Q: The target is the bacterioopsin transcriptional activator from Halobacteria, possibly just one domain of it: MKQARLRVTPPAGETIPVHRAIQSAEGAGDAVLLSGGADLADPTELFSIAGAADAVRGALEAEAGVRSVDVLSTAEGETYVYIRERGDERAIADVLTAGTLVVTLPIRFRADGPVDLTVLGSGTDLREALSVVREVADVTVLSVREGWSAAPDSLTERQREVLAAAYEAGYYDYPRRATQDEVASTLGISGSTVAEHLRHAEAALVAAALGKNEDA
The starting design is a 71-residue minibinder: MSSYERADKKIEEVFDDVVEDMPDDEREAAREALDEIKETFKGQSWLVWLGLYAQLYVFLARLRRAVRRRR

Here is the predicted structure of the unmutated complex.
């Protein structure tokens, strides 16, 4: 089984209302779908959207396809909202579980247009899906790895690389088998750079473990 | 040709391979099932449609591989 991270670019205007709203407004950034109301006639979706609560609410309420917005909390430049959409559109969560490919949450709807998502499947199924999807959509493969990880979508490729090097060196062992400076030497970067990347990666993993899902 | 027409063509090509050797009554039932599934794609956003299309294609491709192994 493989895990593929993909970037798909919808044609202009051919996306969900929340995605259109953040592309049309200033002060709102990327929207991360954390949970969706599957199979309901009135789907409710949980998003984390970059921006202050007033800017995010304003962007969403200006979008005709958004029925209601309930702000749950704000933290560190992110606004957490429950959103209900107009219409009979099937929930994204239903599509994610409908077949032999598994598309996992979270899904990132980027303010600059693309959608980032993670797909699990056999190498054969992923290859066939990519081949046929590329005939109708622009798709960039961001990464492919063996197996599956619940690690948050917020880890950059560099943060993941540094985290892996630290783990392999024994930095996370008890007793520790490597210092931050030794990890930095292995990577050819400064100790302060390693410390920064590890702090951000650790914060994301702790948030995921505690159910916070913070994207910093 | 629209992207929807290209996608439908790909689905039909793999479907034809799957049902090639089926008896007429089974092939007719499979056609009805495919058409019912396609109806559920209507009215969906592009992104949802793309996901449904990919899932259907992969499912039919798995069936095609299974049919070819039995020959």
């Amino acid at each position: 089984m493989k895990q593929a991270r993909l970037r798909v670019t919808p044609p202009a205007g051919e996306t969900i209302p929340v995605h259109r709203a953040i592309q049309s407004a200033e002060g709102a950034g990327d929207a991360v779908l954390l949970s969706g109301g599957a199979d309901l006639a009135d789907p409710t979706e949980l998003f984390s959207i970059a921006g202050a609560a007033d800017a995010v609410r304003g962007a969403l309420e200006a979008e005709a396809g958004v029925r209601s917005v309930d702000v749950l909390s704000t933290a560190e430049g992110e606004t957490y909202v429950y959103i209900r959409e107009r219409g009979d559109e099937r929930a994204i969560a239903d599509v994610l579980t409908a077949g032999t490919l598994v598309v996992t949450l979270p899904i990132r709807f980027r303010a600059d247009g693309p959608v980032d998502l993670t797909v699990l499947g056999s190498g054969t199924d992923l290859r066939e899906a990519l081949s046929v999807v590329r005939e109708v959509a622009d798709v960039t493969v961001l990464s492919v790895r063996e197996g599956w990880s619940a690690a948050p979508d917020s880890l950059t490729e560099r943060q993941r690389e540094v985290l892996a090097a630290a783990y392999e060196a024994g930095y996370y062992d008890y007793p520790r088998r490597a210092t931050q400076d030794e990890v930095a030497s292995t990577l050819g970067i400064s100790g302060s750079t390693v410390a920064e990347h590890l702090r951000h990666a650790e914060a994301a993993l702790v948030a995921a473990a505690l159910g916070k899902n913070e994207d910093a | 040709m629209s992207s929807y027409e290209r996608a439908d063509k790909k689905i039909e090509e793999v479907f034809d391979d799957v049902v090639e050797d089926m008896p007429d009554d089974e092939r007719e039932a499979a056609r009805e099932a495919l058409d019912e599934i396609k109806e559920t794609f209507k009215g969906q956003s592009w992104l949802v449609w793309l996901g449904l299309y990919a899932q259907l294609y992969v499912f039919l491709a798995r069936l095609r591989r299974a049919v070819r192994r039995r020959r």
How does it sit?

A: The structures and binding effects described here are computational predictions, not measurements. The binder's third helix lays nonpolar side chains on target residues including Val95, Phe109, Val132, Val133 and Val136. Near that helix's start, Trp46 rests on the target's Pro10 and Pro11; near its end, Arg62 and Arg65 pair with target Asp125. The first helix reaches target Glu135 and Val136. From here on, residues numbered above 71 are the target's, and lower ones are the binder's unless marked.

Q: With this as the template, what does methionine in place of Leu50 do?

A: The mutant ranks lower. Leucine, in the third helix, touches Val133, and methionine also reaches target Val8 and Val136. However, Tyr53 loses its contacts with Val132 and Val136, so the longer chain may unsettle its neighbor.

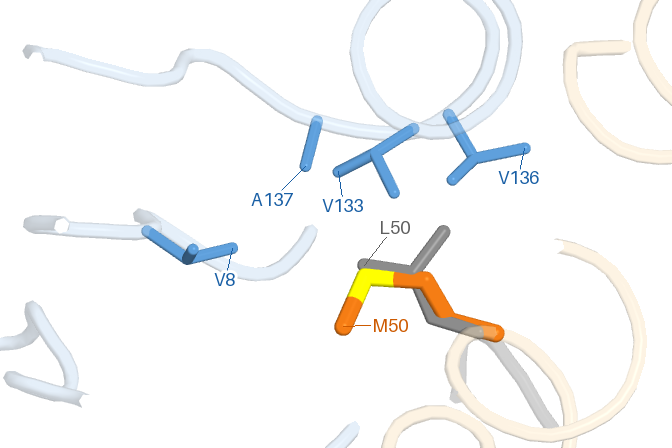
Methionine in place of Leu50, with target Val8, Val133 and Val136; in close-ups, old side chains are gray, new ones orange and target residues blue. These views use one predicted model apiece and draw its polar contacts as dashes; only those that persist from model to model count as bonds in the text.

Q: What about isoleucine in place of Gly51, phenylalanine in place of Tyr53 and lysine in place of Ala61?

A: Computed binding goes up greatly, and this becomes the template. Glycine only grazes Val95, whereas isoleucine lies against it and Val103. Phenylalanine gives up a hydrogen bond to Val132's backbone but stays on Val132 and Val136, and lysine leans on Glu128. Filling nonpolar space plausibly helps, though no change can be credited alone.

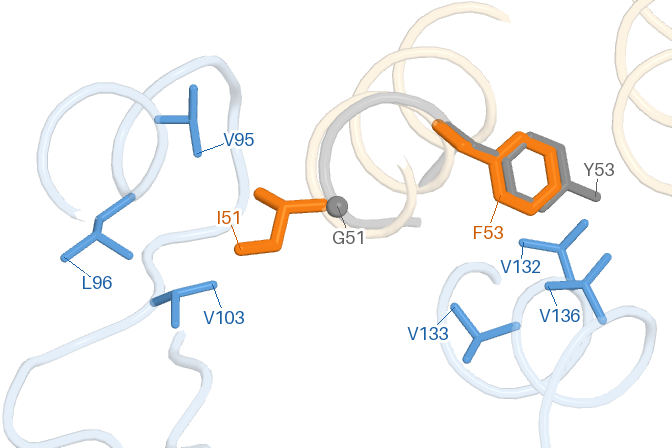
Isoleucine in place of Gly51 and phenylalanine in place of Tyr53, with target Val95, Val103, Val132 and Val136.

Q: And phenylalanine in place of Tyr4, alanine in place of Lys10, serine in place of Gln44 and alanine in place of Tyr57?

A: That is inferior by the score. Hydrogen bonds vanish from Tyr4 to target Glu14 and from the loop residue Gln44 to Arg90's backbone. Position 10 leaves Val132 and Glu135, and position 57 leaves Glu128. Any of these losses could contribute.

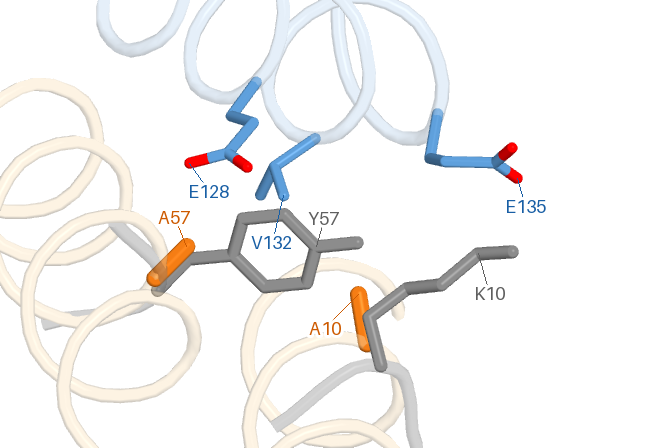
Alanine in place of Lys10 and Tyr57, with target Glu128, Val132 and Glu135.

Q: How does histidine in place of Leu50 fare?

A: It ranks far lower, with no reliable placement on the target. Leucine's contact with Val133 is nonpolar, and a polar ring probably suits it poorly.

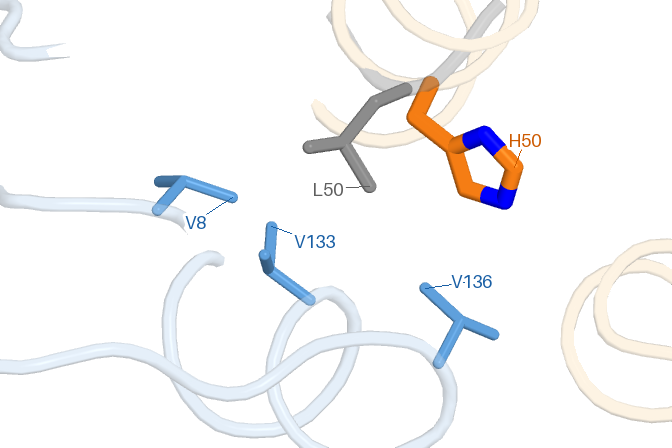
Histidine in place of Leu50, with target Val8, Val133 and Val136.

Q: Isoleucine in place of Leu47?

A: This mutant is predicted to bind more tightly and becomes the template. Both isomers contact Ile92 and Phe109 from early in the third helix, so those contacts do not explain the gain. A subtle shift may, since Lys10 gains a salt bridge to Glu135 and Tyr4 reaches Val136.

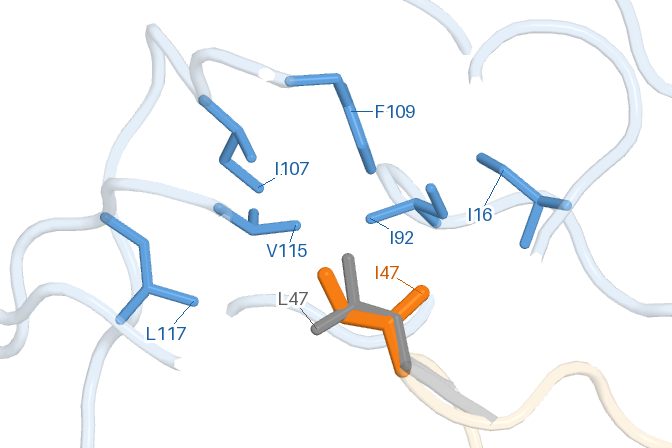
Isoleucine in place of Leu47, with target Ile92, Phe109, Val115 and Leu117.

Q: What happens with threonine in place of Val48?

A: Computed binding goes down. Valine touches Ile92 and Val95, while threonine keeps only Val95, and Lys10's salt bridge goes too. A hydroxyl may suit this greasy spot less well than a methyl.

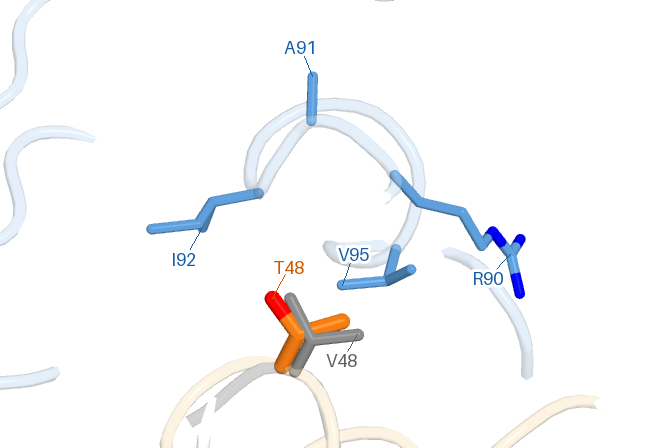
Threonine in place of Val48, with target Ile92 and Val95.

Q: And isoleucine in place of Arg65?

A: The mutant is inferior by the score. Arginine forms salt bridges with Asp125 and Glu128. Isoleucine, shorter and uncharged, makes no lasting contact, which likely explains the drop.

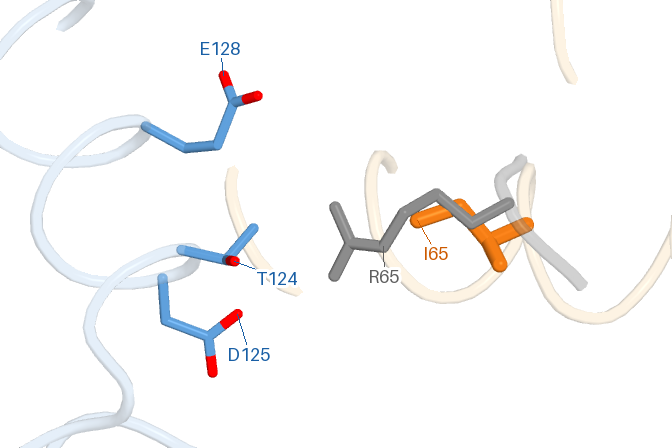
Isoleucine in place of Arg65, with target Asp125 and Glu128.

Q: What about glycine in place of Ala7, threonine in place of Val48, lysine in place of Gln55 and glutamine in place of Arg64?

A: This ranks higher, and all four changes enter the template. Gln55 hydrogen-bonds to the backbone of Thr100 and Leu101; lysine bonds to that of Leu96, Ala98 and Leu101, plausibly because its amine suits the loop's carbonyls. Glycine may let the first helix settle closer, as Ser3 and Arg6 gain bonds to Val136's backbone, although the salt bridges to Glu135 disappear. Position 64 stays off the target. Threonine again loses Ile92 and is unfavorable alone, so the other changes may be compensating.

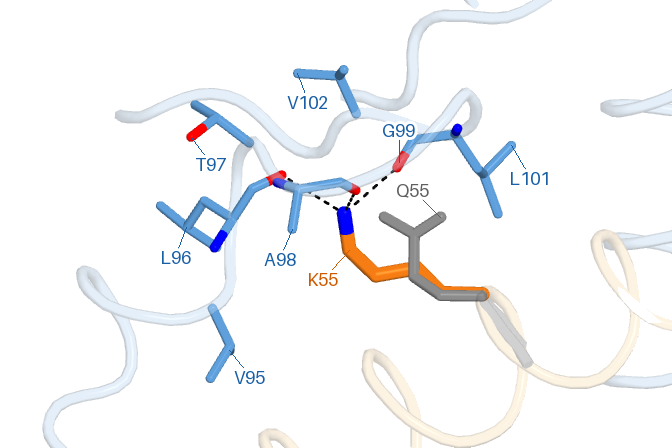
Lysine in place of Gln55, with target Leu96, Ala98 and Leu101.

Q: Glutamate in place of Lys10, tyrosine in place of Phe53, and phenylalanine in place of both Lys55 and Tyr57?

A: The mutant is predicted to bind much more weakly. Glutamate brings like charge near Glu135. Phe55 spreads across the target from Val95 to Val103 but cannot make lysine's hydrogen bonds. Tyr53 keeps the same partners, while Phe57 leaves Glu128. Repulsion and lost bonds are both plausible causes.

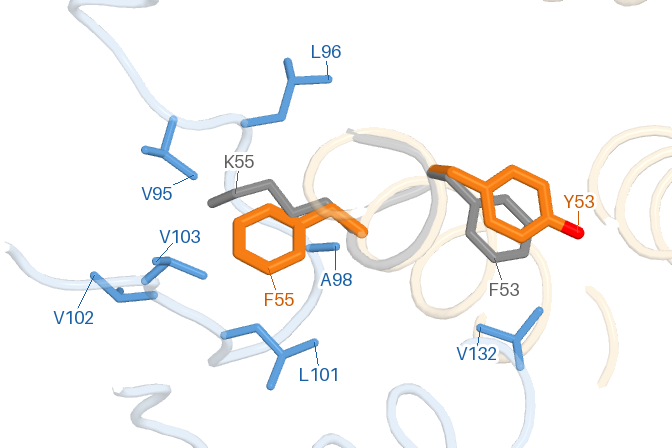
Phenylalanine in place of Lys55 and tyrosine in place of Phe53, with target Leu96, Leu101 and Val132.

Q: What does phenylalanine in place of Val58 do?

A: Computed binding falls sharply. Valine sits against Asp125 and Ala129. The ring leaves Ala129 for Leu101 and Glu128, while Ile51 loses Val103 and Tyr57 loses Glu128, suggesting that it is too bulky here.

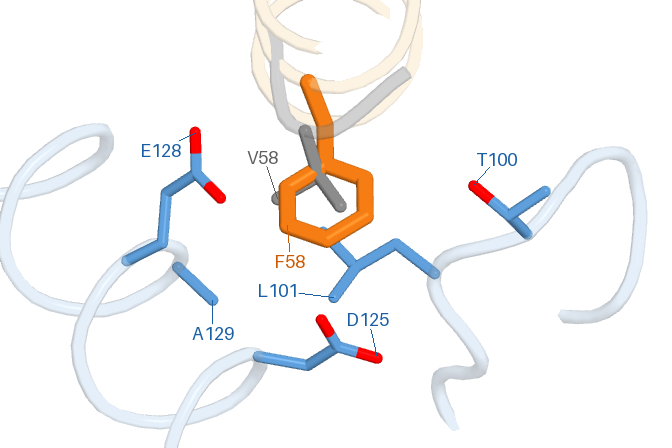
Phenylalanine in place of Val58, with target Leu101, Asp125, Glu128 and Ala129.

Q: And phenylalanine in place of Arg6?

A: It is far inferior by the score. From the first helix, arginine hydrogen-bonds to the backbone of Glu135 and Val136. The ring merely rests on them, and Ile47, Leu50 and Phe53 also shed contacts, so those bonds may help seat the whole binder.

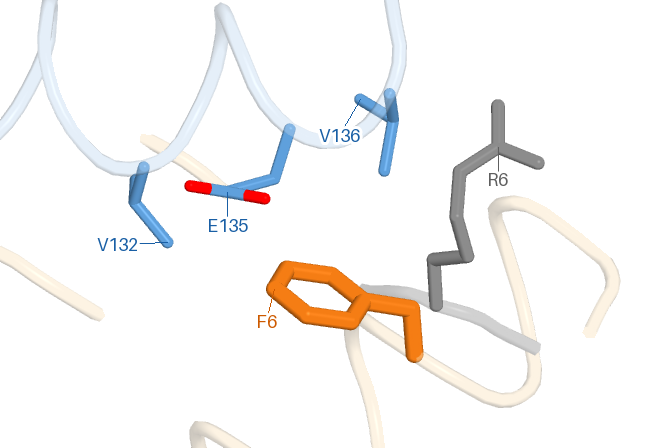
Phenylalanine in place of Arg6, with target Glu135 and Val136.

Q: Asparagine in place of Trp46?

A: The mutant ranks much lower, and its position on the target is uncertain. Tryptophan covers the target's Val8, Thr9, Pro10, Pro11, Glu14 and Ala137. A small polar side chain presumably cannot replace that broad ring.

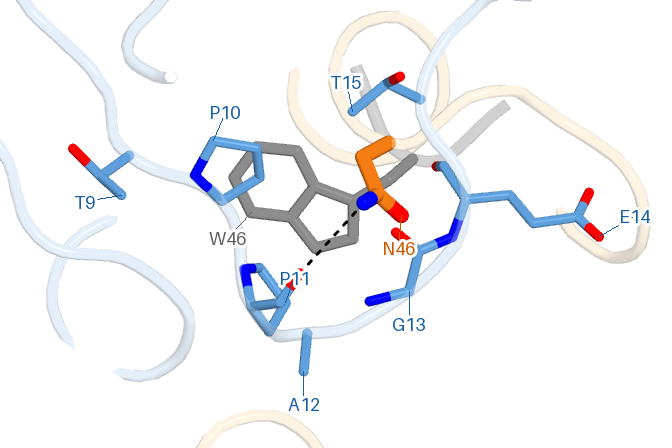
Asparagine in place of Trp46, with target Thr9, Pro10, Pro11 and Glu14.

Q: How about phenylalanine in place of Tyr4, serine in place of Gln44, glycine in place of Ile51 and leucine in place of Val58?

A: Much weaker binding is predicted. The hydrogen bonds to target Glu14 and Arg90 go again, glycine abandons Val103, and leucine shifts off Ala129 toward Leu101 and Glu128. The blame cannot be divided among them.

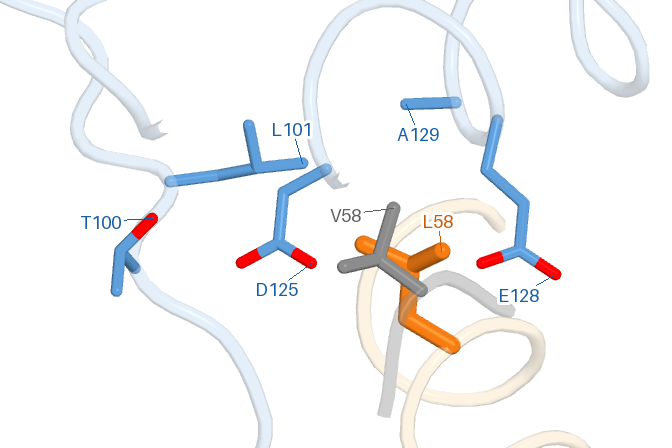
Leucine in place of Val58, with target Leu101, Asp125, Glu128 and Ala129.

Q: Isoleucine in place of Trp46, arginine in place of Tyr57 and glutamine in place of Arg62?

A: Computed binding drops steeply, and no dependable arrangement emerges. The mutant gives up the ring on the target's prolines, the ring on Glu128 and Val132, and a charge paired with Asp125. Given the asparagine result, losing tryptophan may be enough.

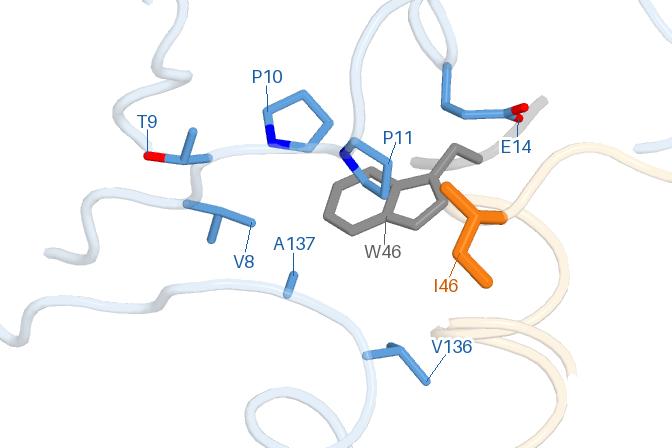
Isoleucine in place of Trp46, with target Val8, Pro10, Pro11 and Ala137.

Q: What about threonine in place of Ser45?

A: It ranks about the same, so the template keeps serine. This loop residue only brushes target Ile16 and Glu89. Threonine's extra methyl settles on Ile16, apparently to little effect.

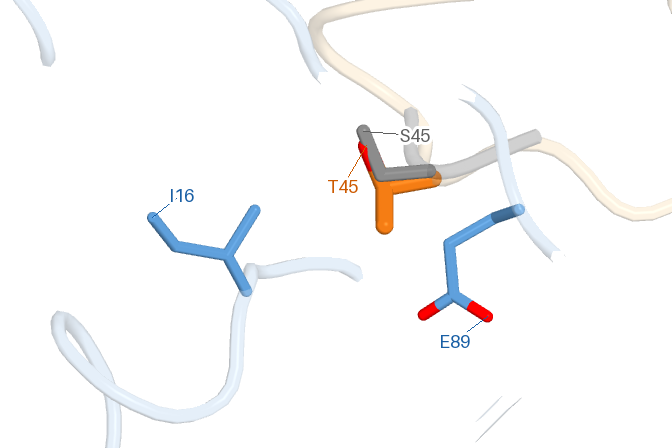
Threonine in place of Ser45, with target Ile16 and Glu89.

Q: And tyrosine in place of Ile47, leucine in place of Ile51, glutamate in place of Ala54 and lysine in place of Arg65?

A: This is far inferior by the score, without a trustworthy bound structure. Tyrosine may crowd Ile47's site among Ile92, Val115 and Leu117, and glutamate may bury a charge near Leu101 and Val133. The milder changes, facing Val103 and the Asp125–Glu128 pair, cannot be judged separately.

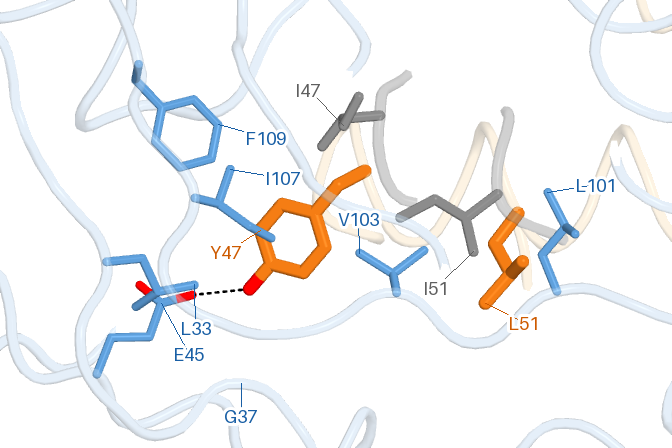
Tyrosine in place of Ile47 and leucine in place of Ile51, with target Leu101, Val103 and Phe109.

Q: Tyrosine in place of Arg65?

A: Computed binding goes down. Like isoleucine, tyrosine loses the salt bridges to Asp125 and Glu128 and finds no stable substitute, suggesting that charge matters more than bulk.

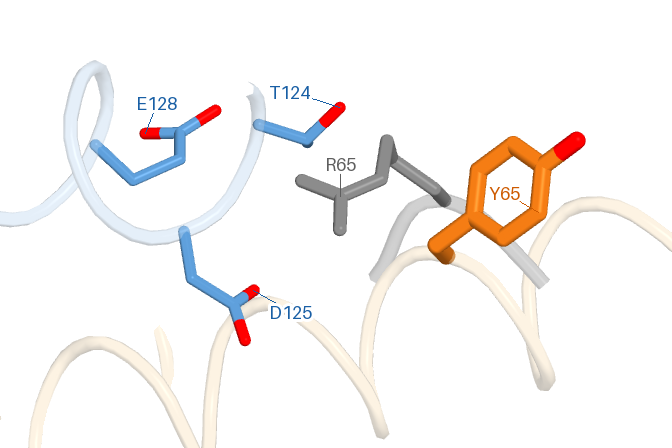
Tyrosine in place of Arg65, with target Asp125 and Glu128.

Q: What about tyrosine in place of Ile51, methionine in place of Tyr57, isoleucine in place of Val58 and asparagine in place of Arg62?

A: The mutant ranks far lower. Tyr51 adds a hydrogen bond to Leu101's backbone and Ile58 reaches Leu101 and Glu128, but Met57 leaves Glu128, and Asn62 loses Thr100 and the salt bridge to Asp125. The additions seem not to repay the losses.

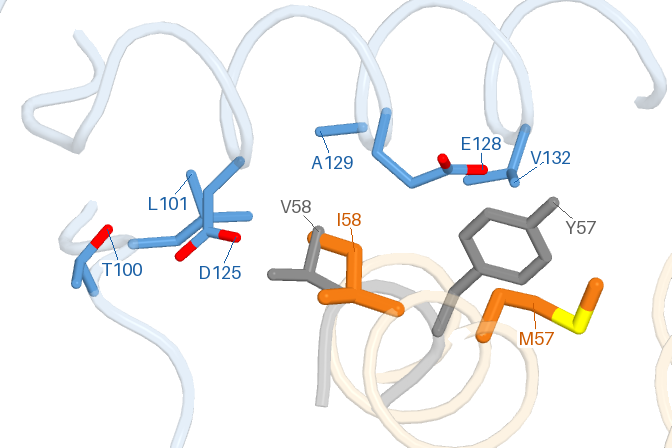
Methionine in place of Tyr57 and isoleucine in place of Val58, with target Leu101, Asp125, Glu128 and Val132.

Q: Which design is best overall?

A: The template carrying Gly7, Ile47, Thr48, Ile51, Phe53, Lys55, Lys61 and Gln64. It ranks far above the start, with a confidently predicted interface.
Its sequence is: MSSYERGDKKIEEVFDDVVEDMPDDEREAAREALDEIKETFKGQSWITWLILFAKLYVFLKRLQRAVRRRR

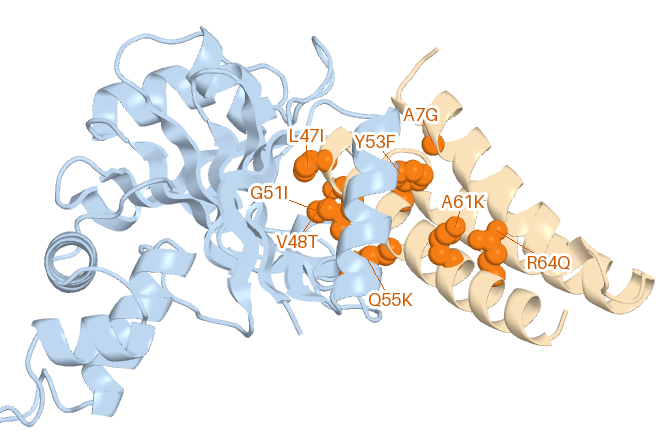
The final complex, with the target pale blue, the binder pale orange and side chains that differ from the start as orange spheres.

Q: What does this target want from a binder?

A: The predictions favor a closely fitted nonpolar helix face: tryptophan at 46 over the target's prolines, isoleucine at 47, leucine at 50 against Val133, and compact valine at 58. Around it, they favor Arg6 bonding to the target's backbone and Arg65 pairing with Asp125 and Glu128. Ile51, Phe53, Lys55, Tyr57 and Arg62 also carry the interface, though their support comes only from combined changes.

The predictions disfavor shrinking Trp46, methionine or histidine at 50, a ring at 58, and uncharged replacements at 6 or 65. Threonine at 48 is unfavorable alone despite being retained, and touching more target residues does not by itself raise computed binding.